Designing a minibinder for Neorickettsia ribose 5-phosphate isomerase B

The starting design is a 94-residue minibinder that lays its first two helices against ribose 5-phosphate isomerase B from Neorickettsia.

Target: MRVSIGADHAGFALKAVLIDFFKARGCSPVDRGAYCSDVSDYPDFAKSVSLDVLDGRVDFGILICGSGIGMSITANRYKKIRAALCYDVRAAKMAREHNDANVLCLAGRALTVSRCLEIVEVFVSSEFSCEERHKKRIEKIDVGGE

Starting design: GSEELIKVLEFYIDNPPSPEDFEDYIIDFIKVAKYLAQKGKNSKELRRLDKRMEELLEEYEEAVEKGEPDDATVEEMIKKFKEMLKELLKILRR

Folding the sequences together gives this model.
């Protein structure tokens, strides 16, 4: 499993914990920043992570900001990105099983680290159900705005 | 392990954030300290560190309520927080 991770100021240390979490499981994530305290805008990190997913460099993206909302909005501007903002494990499971979400957005200020790790674990371990009704809906999502 | 978290700590100890980023920075590390304390290793020491970090955040928040603190005031808080990050780094390296 290959993962790309990006965070703004609200998730520098959380991103480090996530990278260590994946490394402990034999995965070395691609870190797309932010790096350090340098001024940078969350849309830039959302773009980098989304492109990693679209170009097939990774299987999943993870994006962290204060609420997760800005990351979700930005990532979903990229065609065939299906970014899911998840506040609990049930949302993460459903995002994968029903929506074939390929990017997870986390609320770095709103959630505890333990909750984020549980959400991440469920997201990356859940599989798309492959039911035809879900496939048809995903096709509509992916051509939306054309 | 904690290899990536240690690298991040080492960086921020040597490269403290700007005053405008302090709140996000301290909240982020408070959350990590709480998480580490829940894992059971060094939990008493980590809870004491977390409490000190939270007290500093409260000091910052009170200053904001009275009018935005100037950069010099926040820089002094950053120096205090840097010492707390050094303590956290020491715990992680055990």
């Amino acid at each position: 499993m290959r993962v790309s991770i990006g965070a703004d100021h609200a998730g520098f240390a959380l991103k480090a914990v996530l990278i260590d979490f994946f490394k402990a499981r034999g995965c070395s994530p691609v870190d797309r920043g932010a790096y350090c305290s340098d001024v940078s805008d969350y849309p830039d990190f959302a773009k980098s992570v989304s492109l990693d997913v679209l170009d097939g460099r990774v299987d999943f993206g993870i994006l962290i900001c204060g609420s997760g909302i800005g990351m979700s909005i930005t990532a979903n501007r990229y065609k065939k990105i299906r970014a899911a903002l998840c506040y609990d494990v049930r949302a993460a499971k459903m995002a994968r099983e029903h929506n074939d979400a390929n990017v997870l957005c986390l609320a770095g200020r709103a959630l505890t680290v333990s909750r984020c790790l549980e959400i991440v674990e469920v997201f990356v371990s859940s599989e798309f159900s492959c039911e035809e009704r879900h496939k048809k809906r995903i096709e509509k999502i992916d051509v939306g705005g054309e | 392990g904690s290899e990536e978290l240690i690298k991040v700590l080492e960086f921020y100890i040597d490269n403290p954030p700007s005053p405008e980023d302090f709140e996000d920075y301290i909240i982020d590390f408070i959350k990590v300290a709480k998480y580490l304390a829940q894992k059971g290793k060094n939990s008493k020491e980590l809870r004491r560190l977390d409490k000190r970090m939270e007290e500093l955040l409260e000091e910052y928040e009170e200053a904001v309520e009275k009018g935005e603190p100037d950069d010099a005031t926040v820089e002094e808080m950053i120096k205090k927080f840097k010492e707390m990050l050094k303590e956290l780094l020491k715990i992680l390296r055990r």

Binder helix 1 runs past the target's Phe12, Ala16 and Asp20. Helix 2 crosses the target's Ala13 and Val17 and reaches the loops bearing His9 and Arg109. All structures and effects on binding here come from computation, not experiment.

1. Problem: What does V32D, in helix 2, do? Solution: The variant is predicted to bind far more weakly, so the start remains the running best. Val32 rests on the target's Ala13 and Val17, whereas the aspartate variant cannot be placed reliably. Burying a charge against that nonpolar patch is probably costly.

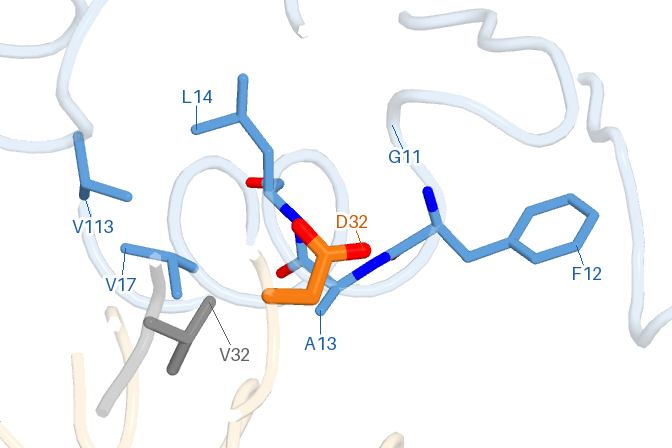
V32D laid onto the earlier pose, with the old side chain gray, the new one orange and target residues, including Ala13 and Val17, blue. These views use one predicted model apiece and draw its polar contacts as dashes; only those that persist from model to model count as bonds in the text.

2. Problem: How does F11E, in helix 1, fare? Solution: Predicted binding is improved, making this the running best. Phe11 touches the target's Cys36; Glu11 touches both Cys36 and Phe12. Binder Tyr25 gains a hydrogen bond to the target's Ser37 backbone, although binder Glu23 loses its salt bridge to target Arg109. A closer fit around these target residues near position 11 may explain the gain.

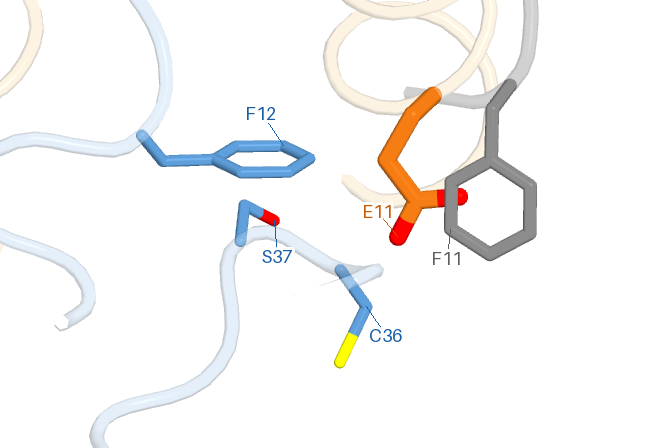
F11E beside target Phe12, Cys36 and Ser37.

3. Problem: What follows from Q38E, in helix 2? Solution: Predicted binding is essentially unchanged, and Gln38 stays. Glutamine and glutamate have similar reach and both hydrogen-bond to the target's Ser114, so the charge seems to matter little.

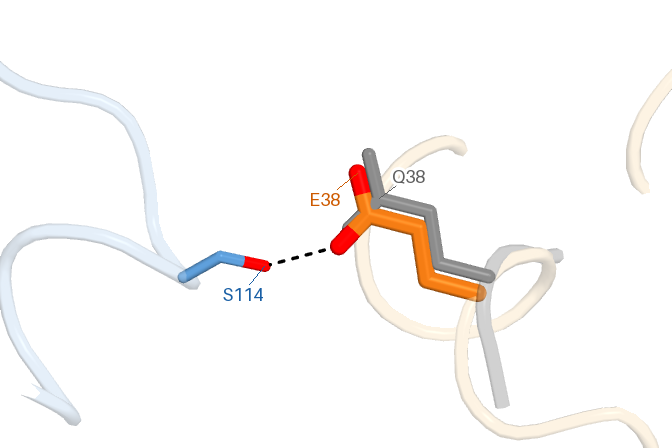
Q38E beside target Ser114.

4. Problem: What about Y12W in helix 1, with F29W and K31Q in helix 2? Solution: By the model, this variant is far less likely to bind, and it is dropped. In the running best, Tyr12 lies against target Phe12 and Ser37, Phe29 grazes target Ala13, and Lys31 hydrogen-bonds to the target backbone at Gly108, Arg109 and Leu111. The variant finds no convincing placement. Tryptophan's bulk or the loss of lysine's bonds could be responsible.

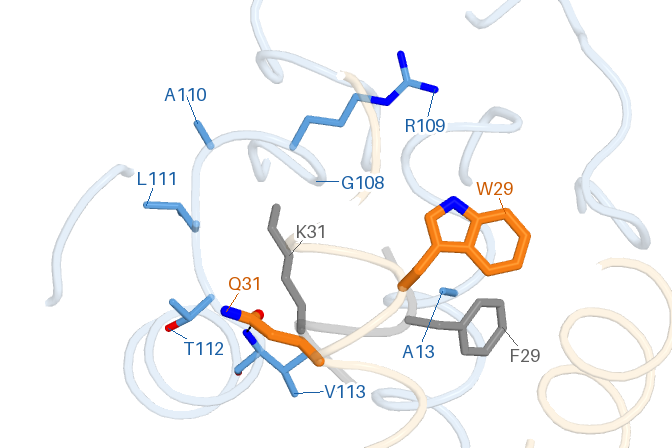
K31Q and F29W with target Ala13, Gly108, Arg109 and Leu111.

5. Problem: How does Y35Q, in helix 2, compare? Solution: It is expected to reduce affinity sharply, and Tyr35 stays. The ring covers the target's Val17, Val113 and Leu117, while glutamine reaches only Val113. This hydrophobic patch apparently needs a broad side chain.

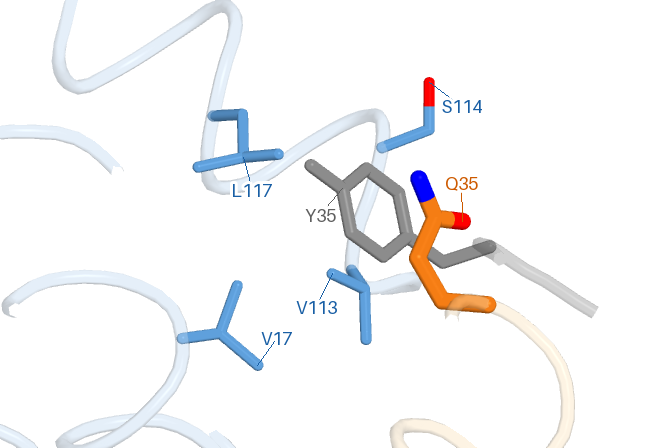
Y35Q with target Val17, Val113 and Leu117.

6. Problem: What happens when E4F in helix 1 joins F29Y and V32D in helix 2? Solution: Predicted binding is greatly reduced, and none is kept. Glu4 lies against the target's Ala16 and Ile19, while binder Phe29 and Val32 skim target Ala13; after mutation, no trustworthy pose emerges. V32D does similar damage alone in variant 1, so the other two cannot be judged.

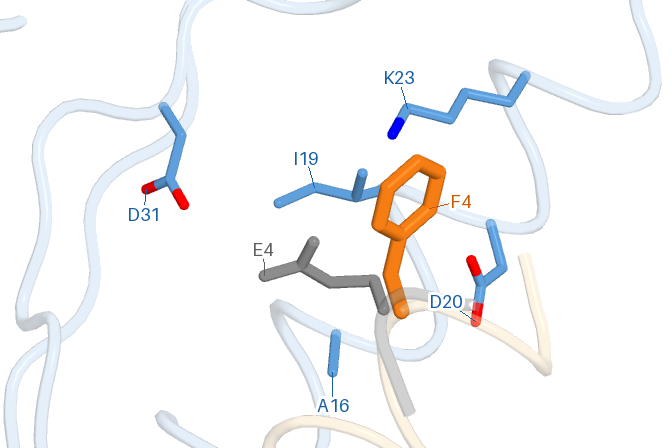
E4F laid onto the earlier pose, near target Ala16, Ile19 and Asp20.

7. Problem: What does S2F, in the binder's opening loop, do? Solution: The variant is inferior by the score and is set aside. Either residue only brushes the target's Asp20. Elsewhere, binder Phe29 gains contact with target Phe12 as binder Glu11 and Tyr12 lose it, suggesting an indirect cost.

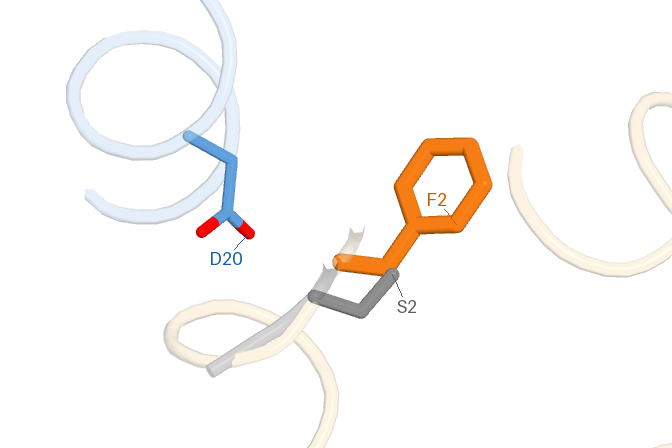
S2F beside target Asp20.

8. Problem: How do D21H and Y25H in helix 2 fare with E75N in helix 4? Solution: The variant is predicted to bind more tightly and becomes the running best. Previously, Asp21 grazes target Val39 and Tyr25 bonds to the backbone of target Ser37. Now both histidines sit against the target's His9, while position 75 still makes no lasting contact. Ring packing around His9 is a plausible cause, though no mutation is tested alone.

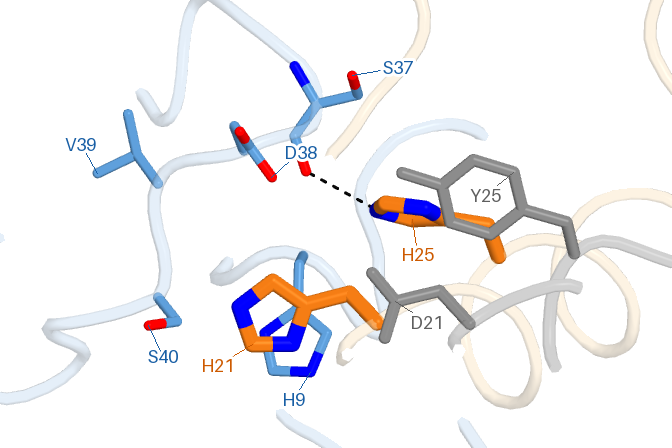
Y25H and D21H with target His9, Ser37 and Val39.

9. Problem: What comes of S18P in a loop, plus F29L and Q38N in helix 2? Solution: Expected affinity falls steeply, and the running best stands. Position 18 has no stable contact either way. Leu29 scarcely reaches the target's Ala13, where Phe29 rests, and Asn38 loses the hydrogen bond to target Ser114. Both side chains may be too short, but an effect of proline cannot be excluded.

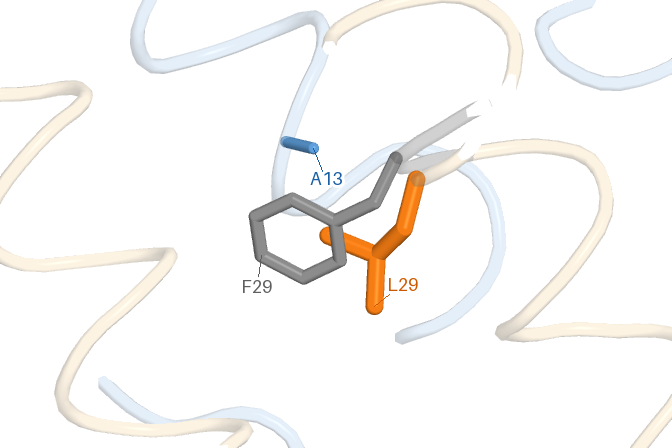
F29L beside target Ala13.

10. Problem: What about E4N and V8I in helix 1, with E23D in helix 2? Solution: The variant is far inferior by the score and is discarded. Asn4 gives up Glu4's packing on target Ala16 and Ile19 and its salt bridge to target Lys23. Ile8 keeps target Phe12 but loses Ala16, while Asp23 still pairs with target Arg109. The binder also shifts, and blame cannot be assigned to one mutation.

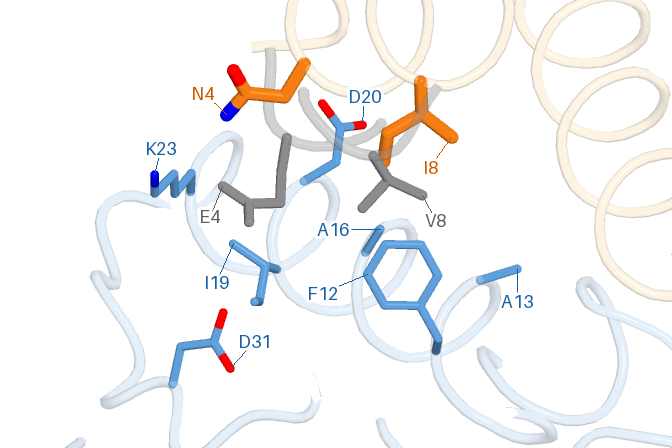
E4N and V8I with target Phe12, Ala16, Ile19 and Lys23.

11. Problem: What does E23Y, in helix 2, do? Solution: It makes binding much less likely, by the model, so Glu23 stays. In the running best, this glutamate again forms a salt bridge with the target's Arg109. Tyrosine holds no steady contact, and the binder moves, losing backbone hydrogen bonds to target Asp20. The charge pair probably helps hold the pose.

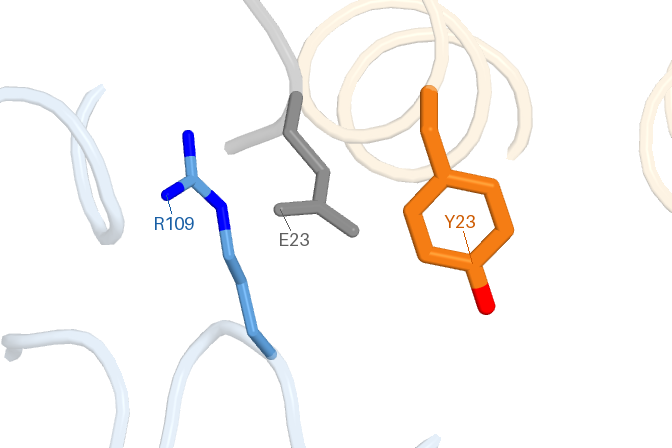
E23Y beside target Arg109.

12. Problem: How does L5I, in helix 1, compare? Solution: The two designs are about level by the score, and Leu5 is retained. Both isomers contact the target's Ala16 and Val17 and bond through their backbone to its Asp20, so either shape seems to fit.

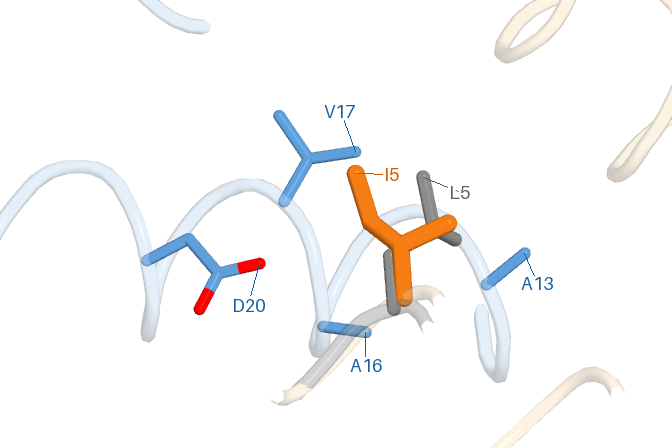
L5I with target Ala16, Val17 and Asp20.

13. Problem: What follows from Q38W, in helix 2? Solution: The variant is predicted to bind more weakly and is not kept. Tryptophan trades the hydrogen bond to target Ser114 for packing on target Phe21 and Leu117. The pose shifts, and binder Glu3, Glu4 and Leu5 lose their backbone bonds to target Asp20. The new hydrophobic contact apparently does not repay those losses.

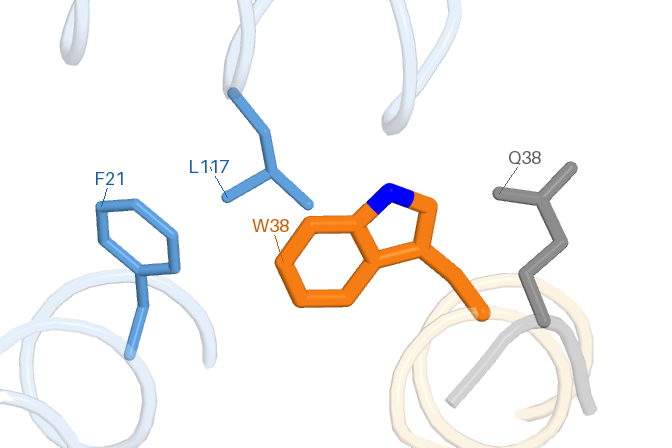
Q38W near target Phe21 and Leu117, with the old binder laid onto the new pose.

14. Problem: What happens with G1Y at the binder's N-terminus, plus H25G and D28N in helix 2? Solution: Predicted binding is greatly reduced, and all three are dropped. Tyr1 loses glycine's glancing contact with target Asp20, and Gly25 leaves target His9. Asp28 hydrogen-bonds to the target backbone at Phe12, Ala13 and Leu14, whereas Asn28 bonds at Ala10. Glycine may also loosen the helix, but these effects cannot be separated.

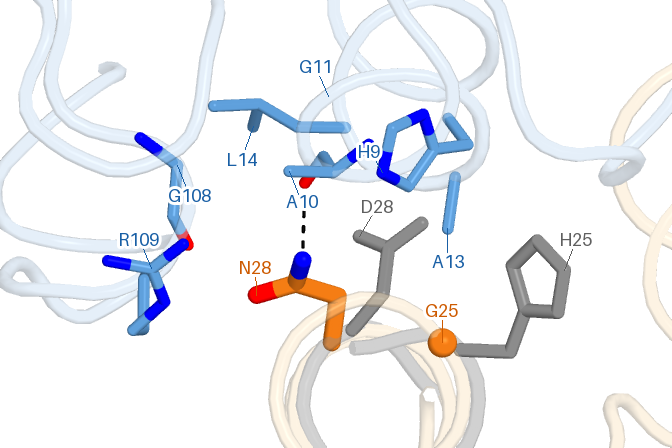
D28N and H25G with target His9, Ala10, Ala13 and Leu14.

15. Problem: How does V8A, in helix 1, fare? Solution: It is expected to enhance affinity and joins the running best. Valine touches the target's Phe12 and Ala16, alanine only Phe12. The contacts do not explain the gain, though alanine's greater preference for helices might.

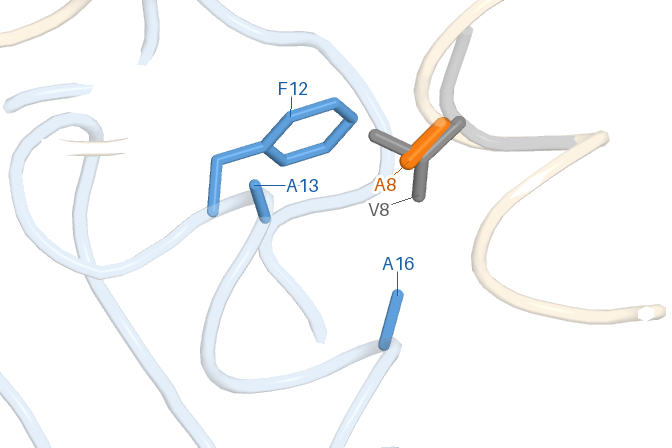
V8A with target Phe12, Ala13 and Ala16.

16. Problem: What does D28T, in helix 2, do? Solution: Predicted binding is about the same, and Asp28 stays. Threonine loses aspartate's bonds to the target backbone and makes only faint contacts. New hydrogen bonds from binder Asn15 and Ser18 to target Ser37 and Asp38, respectively, may compensate.

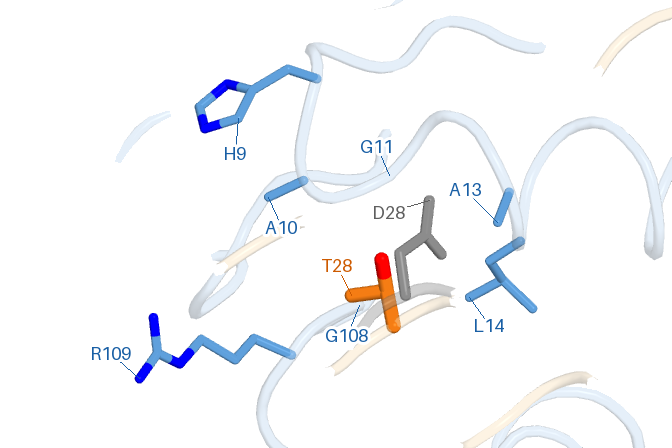
D28T with target Ala10, Ala13, Gly108 and Arg109.

The overall best is variant 15, carrying V8A, F11E, D21H, Y25H and E75N. It is far superior to the start by the score, and its interface is modelled with confidence.

Final design: GSEELIKALEEYIDNPPSPEHFEDHIIDFIKVAKYLAQKGKNSKELRRLDKRMEELLEEYEEAVEKGEPDDATVNEMIKKFKEMLKELLKILRR

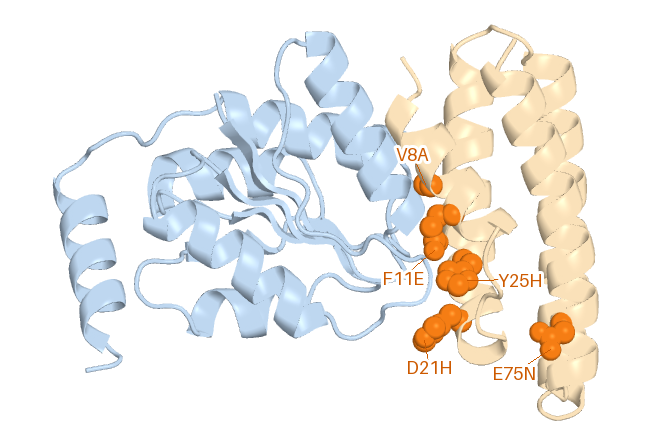
The final complex, with the target pale blue, the binder pale orange and side chains that differ from the start as orange spheres.

What, then, does this target want? On binder helix 1, the predictions favor a small Ala8 and a Glu11 against target Phe12, leucine or isoleucine at position 5, and a backbone within bonding reach of target Asp20. On helix 2, they favor nonpolar Val32 over target Ala13 and Val17, aromatic Tyr35 over target Val113 and Leu117, acidic Glu23 beside target Arg109, and glutamine or glutamate at position 38 for target Ser114.

Support for the binder's His21, His25, Glu4, Phe29 and Lys31 comes only from combined mutations, and its Asp28 appears replaceable despite its hydrogen bonds. The predictions discourage aspartate at binder position 32, a smaller polar residue at 35, and bulky aromatics at 2, 23 or 38.